A tryptophan sits just past an exposed loop of valine, histidine and valine on our target, a GIY-YIG nuclease family protein from Rhizobium. The site also takes in a helix bearing aspartates and a cysteine, and a second loop of mixed hydrophobic and charged residues. Our binder is a nanobody, numbered sequentially along its chain.

Target sequence: MTDSPIPGVYSIVCKPTGDKWVGSSDDIIQALRDHFTCLADGVHVWHFQRLYDLHSPSAFECYVIAETEDEKQRLDAEQHFLDTGKFSLNIDRNARKLEPRPKGLPLHRPTNINPRKIEIA

Starting nanobody: EVQLVESGGGLVQPGGSLRLSCAASGYTLSGYYVGWYRQAPGKGREFVAAIDPRGRTEYADSVKGRFTISRDNSKNTVYLQMNSLRAEDTAVYYCAALNLRRPGLPYWGQGTQVTVSS

Every structure and every shift in binding here is a computed prediction, unchecked by experiment.

At the start, the binder's Y33, F47, E58, L98 and W108 gather around the target's V43 to W46. The binder's L100 and R101 reach the second loop, I91 to K97, while its P103 meets the helix at target H35. Each candidate is made from, and compared with, the best design so far, which we call the parent sequence.

Is the candidate with L98Y and R101F expected to bind the target worse?

Result: Yes, far worse. In the parent's CDR3, L98 rests on target H44, while R101 forms a salt bridge with target E78 and a hydrogen bond to target S24. With aromatic rings at both positions, the binder cannot be placed reliably. Crowding or lost polar contacts could be responsible, but we cannot separate the edits.

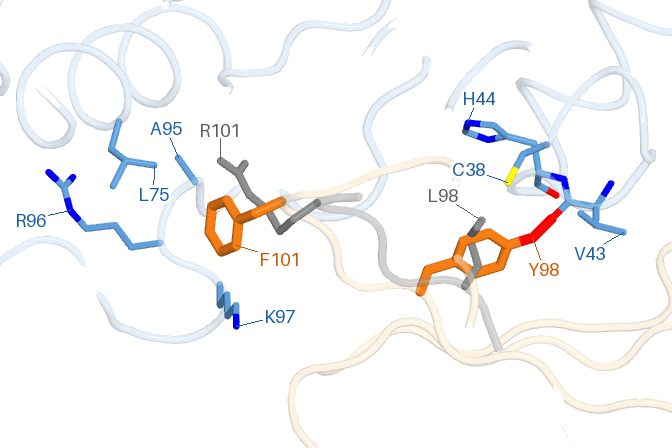
L98Y and R101F near target H44, A95 and K97, with old side chains gray, new ones orange and target residues blue. Throughout, dashed lines are the polar contacts of just the one model drawn; the text counts only contacts that most of the models share.

What is the verdict on P103L?

Result: Neutral, with predicted binding unchanged. Leucine lies against target H35 just as the CDR3 proline does, and binder L100 picks up target V45. The larger side chain brings no evident benefit, so the parent sequence stays.

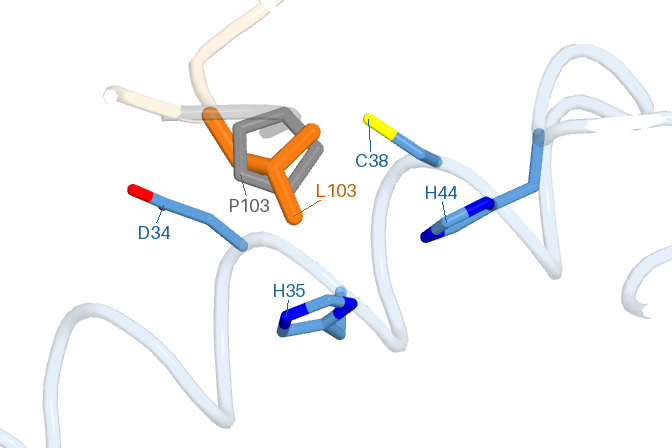
P103L beside target D34, H35, C38 and H44.

Would swapping the parent sequence for the R101K candidate improve our hit?

Result: No, it is predicted to be a lateral move. Lysine keeps the bonds to target S24 and E78, though it gives up arginine's packing against target K97. Either positive side chain seems to serve, and we keep arginine.

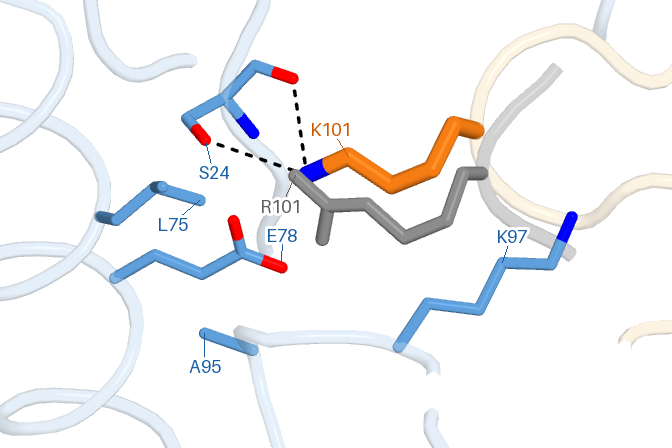
R101K among target S24, E78 and K97.

What does Y33D do to the strength of the complex?

Result: It greatly weakens the modelled complex. This CDR1 tyrosine lies against target V45 and I91 and hydrogen-bonds to the backbone of target W46. The aspartate candidate has no trustworthy binding geometry, plausibly because a short, charged group is costly to bury against hydrophobic residues.

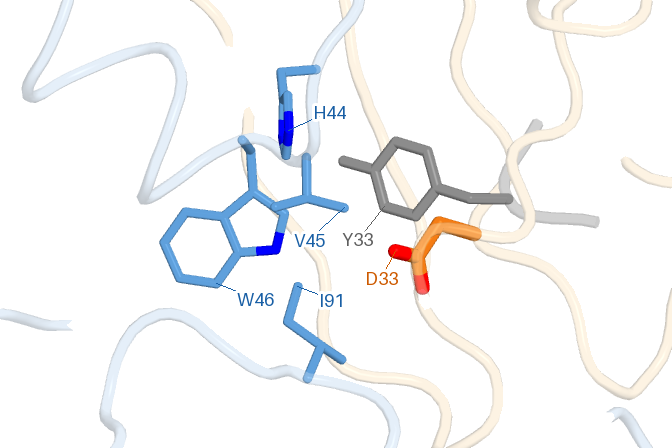
Y33D with target H44, V45, W46 and I91.

Which way does affinity move with P103S?

Result: Nowhere; predicted affinity stays put. Serine meets target A31 in place of H35. Binder L105 gains target D34 and T37, and binder R101 gains target D92, but binder F47 leaves target W46. The exchanges may cancel out, and the edit is not kept.

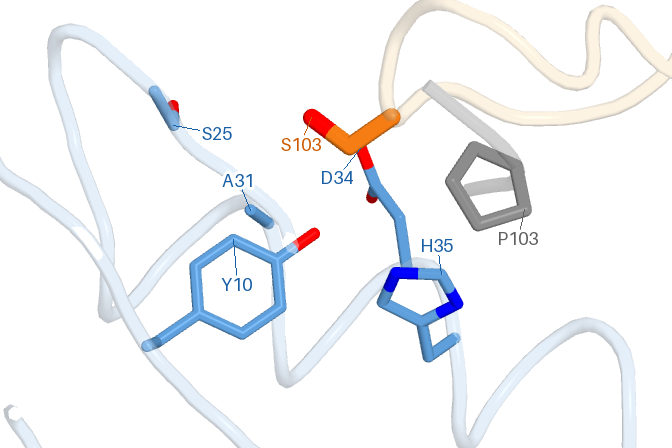
P103S near target A31, D34 and H35, with the old binder laid onto the new pose.

Is the candidate with L100K and G104V going to bind better or worse?

Result: Far worse, by prediction. The parent's L100 nestles against target I91 and D92, while its G104 only grazes target D34 and C38. The candidate gives no dependable structure to inspect. Lysine may bury a charge, or valine may restrict a bend in CDR3.

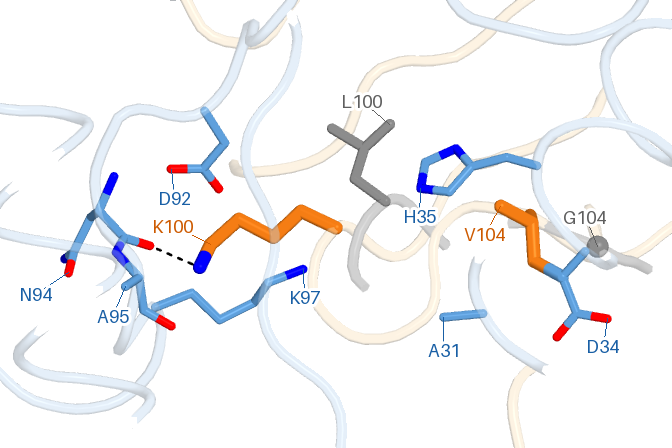
L100K and G104V with target D34, H35, D92 and N94.

How should we judge P106Y?

Result: Favourably, since predicted binding improves. Proline at this CDR3 position hardly reaches target V43. Tyrosine packs against target C38, D41 and V43 and hydrogen-bonds to D41. A long ring with a polar tip seems well suited to a hydrophobic patch with an acidic edge. P106Y joins the parent sequence.

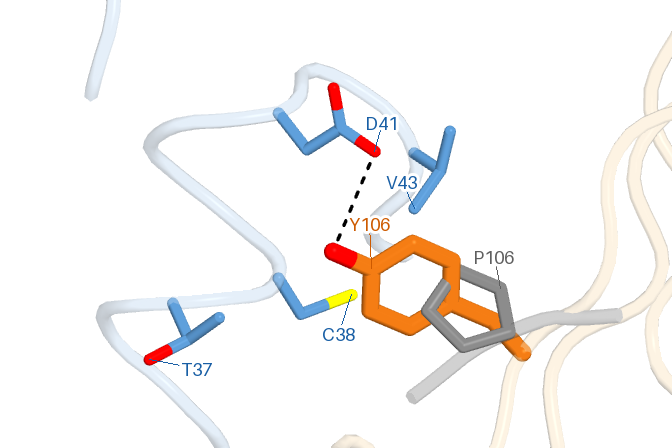
P106Y beside target T37, C38, D41 and V43.

Would trading this new parent for the Y33V candidate improve our hit?

Result: No, it is a predicted setback. Valine holds on to target V45 but loses I91 and the bond to the W46 backbone. Target W46 also loses binder F47 and gains binder D52. Hydrophobic character alone appears insufficient without tyrosine's reach and hydroxyl.

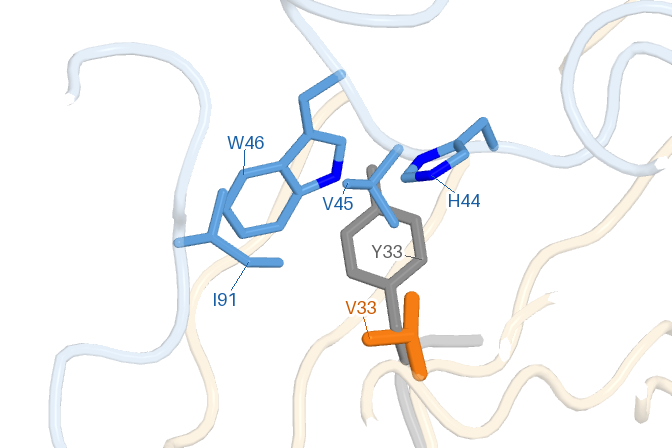
Y33V with target V45, W46 and I91.

What happens to the strength of the complex with L98F?

Result: Its computed strength falls sharply. In this parent, L98 touches target C38 and H44. Phenylalanine keeps both and adds V45, while binder R101 loses its packing on target K97. These contacts do not explain so large a drop, though the ring may fit poorly in a space that suits leucine.

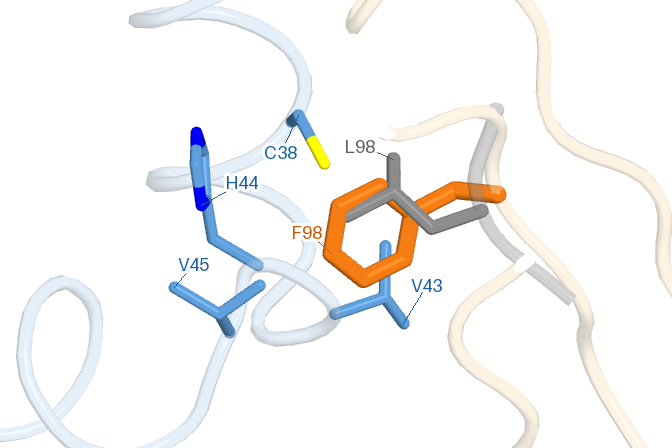
L98F among target C38, V43, H44 and V45.

In which direction does R54N move affinity?

Result: In neither, as far as the prediction goes. This CDR2 arginine only brushes target N94, and asparagine makes no lasting contact. The position looks peripheral, and the parent sequence is unchanged.

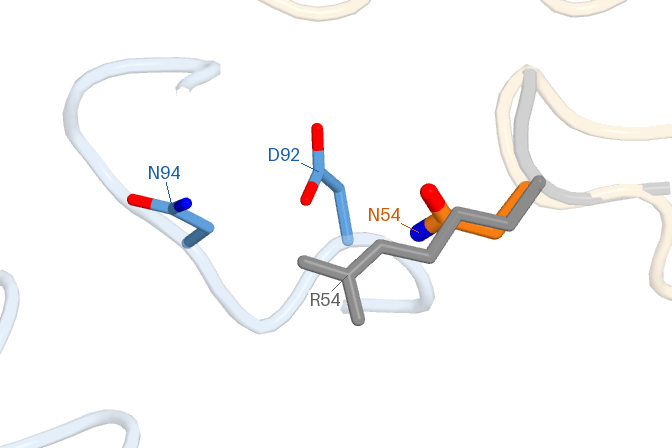
R54N near target D92 and N94.

Is the Y33P candidate expected to bind any worse, or any better?

Result: Much worse, with no credible modelled placement on the target. Proline lacks the aromatic ring that spans target V45 and I91 and the hydroxyl that can reach the W46 backbone. It may also distort the binder's own backbone.

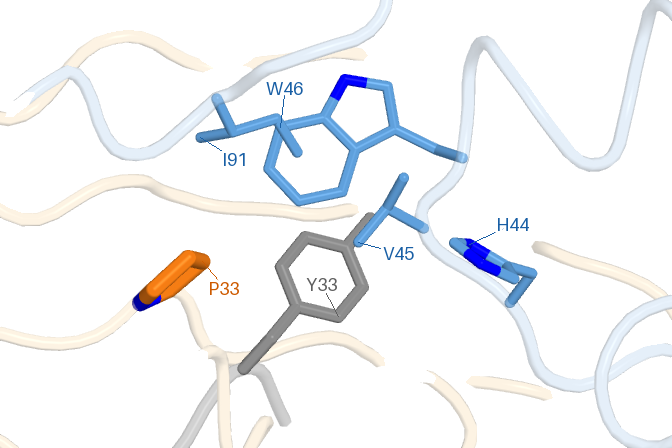
Y33P beside target H44, V45, W46 and I91.

What is the verdict on L98W together with L100N?

Result: Unfavourable, with far weaker predicted binding. The parent's L98 covers target C38 and H44, and its L100 covers target I91. Where the replacements would sit is uncertain. Tryptophan may repeat the trouble seen with phenylalanine, and polar asparagine is an unlikely partner for isoleucine, but neither edit is tested alone.

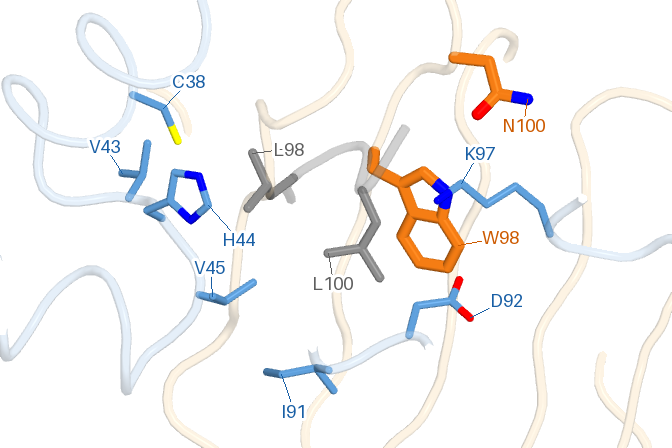
L98W and L100N with target C38, H44, I91 and D92.

Would a candidate carrying Y33A and G104F give us a better hit?

Result: No, the prediction is a large setback, and no convincing complex emerges. Alanine strips away the side chain that engages target V45, W46 and I91. Phenylalanine adds bulk where glycine skims target D34. Earlier candidates cast suspicion on Y33A, although G104F could contribute.

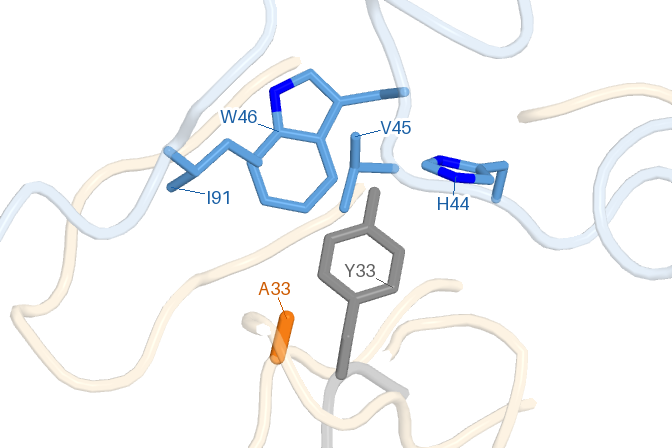
Y33A with target V45, W46 and I91.

What do P103L and G104S together do to the strength of the complex?

Result: They strengthen the modelled complex. Binder L103 now lies against target D34 as well as H35, while S104, like glycine, scarcely meets D34. Binder R101 gains a salt bridge to target D92 and hydrogen bonds to the backbone of target N94 and A95, though binder L98 loses target C38.

The pair may settle CDR3 differently against the target. P103L alone is neutral in an earlier parent, and we have no candidate with G104S alone, so the credit belongs to the combination. Both edits enter the parent sequence alongside P106Y.

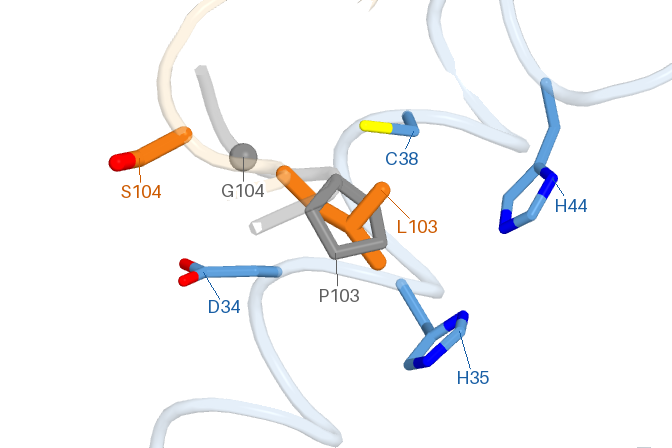
P103L and G104S beside target D34, H35, C38 and H44.

Where does affinity go with Y33D and L100N?

Result: Steeply downward in the prediction, leaving no reliable pose. Both of the parent's side chains touch target I91, and Y33 also engages target V45 and W46. Y33D is already very damaging alone, so we learn little about L100N.

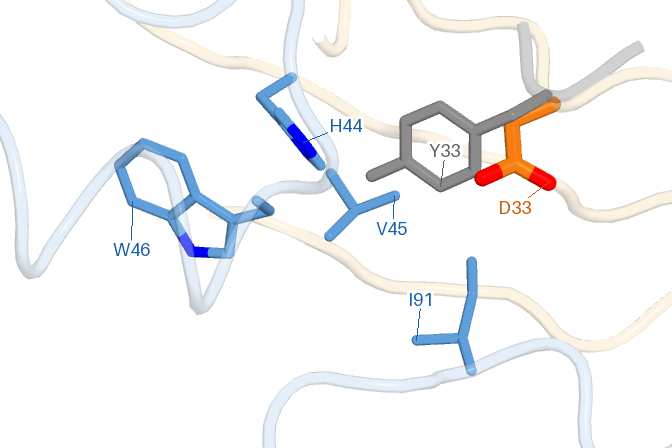
Y33D near target V45, W46 and I91, with the candidate laid onto the earlier design's pose.

Is the candidate with Y33F and R101K going to bind worse than its parent?

Result: Yes, it is predicted to bind worse. Binder F33 packs against target V45, W46 and I91 but has no hydroxyl for the backbone hydrogen bond. Binder K101 retains target K97 while losing arginine's links to E78, D92, N94 and A95. Both edits remove polar contacts, so this candidate alone cannot tell us which matters.

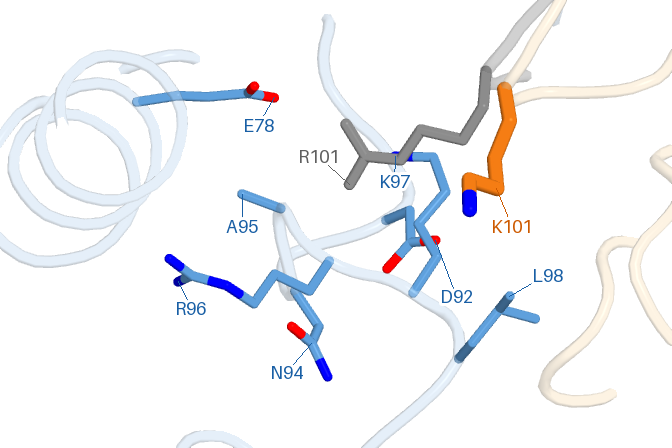
R101K among target E78, D92, N94, A95 and K97.

What is the verdict on E58V with S104Y?

Result: Neutral, with computed binding about the same. Valine in CDR2 leans on target W46 as glutamate does, and binder Y104 makes fuller contact with target D34. However, binder R45 loses its bond to the target D41 backbone, and binder R101 loses its bonds to target D92 and N94 and sits near the like charge of target K97. Gains and losses may balance, and neither edit is kept.

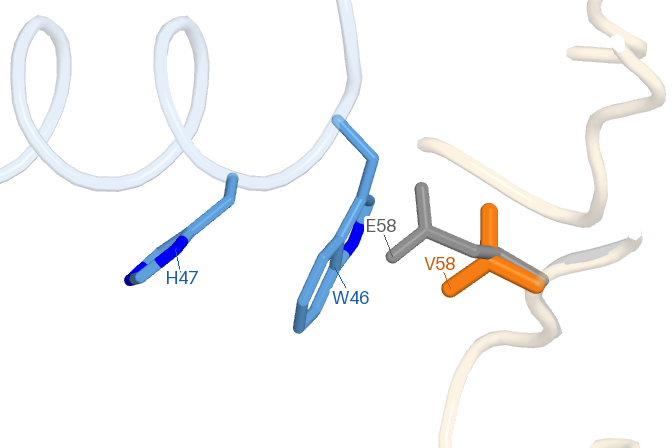
E58V beside target W46 and H47.

Would replacing the current parent sequence with its R101K candidate improve our hit?

Result: No, predicted binding is about equal. Lysine gives up the salt bridges to target E78 and D92 and the backbone bonds to N94 and A95, and only grazes K97. The contacts do not explain why this costs so little. Since the parent is the same one used for Y33F with R101K, we can infer that the loss there probably involves the missing tyrosine hydroxyl. We keep arginine.

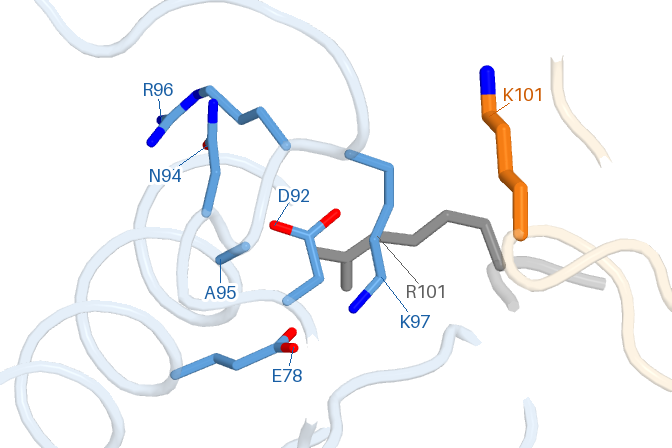
R101K with target E78, D92, N94, A95, R96 and K97.

The best design overall carries P103L, G104S and P106Y. It is predicted to bind far better than the starting nanobody, with moderate confidence in the modelled interface.

Final nanobody: EVQLVESGGGLVQPGGSLRLSCAASGYTLSGYYVGWYRQAPGKGREFVAAIDPRGRTEYADSVKGRFTISRDNSKNTVYLQMNSLRAEDTAVYYCAALNLRRLSLYYWGQGTQVTVSS

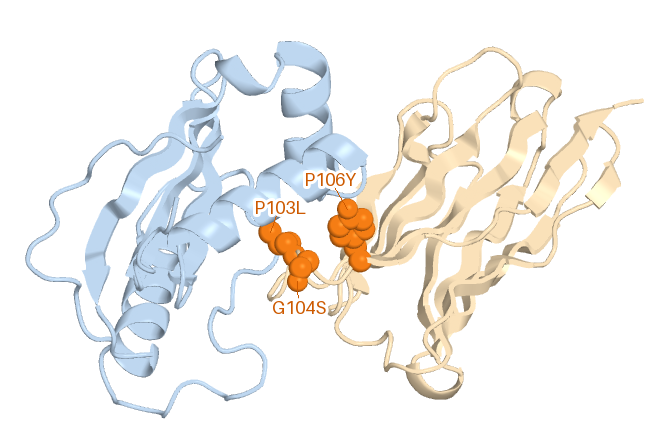
The whole final complex, with the target pale blue, the binder pale orange and the side chains that differ from the start as orange spheres.

So what does this target want from a binder? The predictions favour tyrosine at binder position 33, with its ring across target V45 and I91 and a hydrogen bond to the W46 backbone. They favour another tyrosine at 106, covering target C38 and V43 and bonding to D41. Leucine suits position 98 against target H44. Leucine is also the safest choice at 100 against target I91, though that position is only ever changed alongside another.

Along the target's D34 and H35, the predictions favour binder L103 and S104 as a pair. Position 101 accepts arginine or lysine, despite arginine's richer contacts, and positions 54 and 58 appear to allow some change. The binder's framework residues R45, F47 and W108 meet target D41, W46 and V43 respectively, but their importance is untested.

What the predictions discourage is replacing the binder's Y33, probably even with phenylalanine, and putting an aromatic ring at 98. More tentatively, they argue against a polar or charged side chain at 100.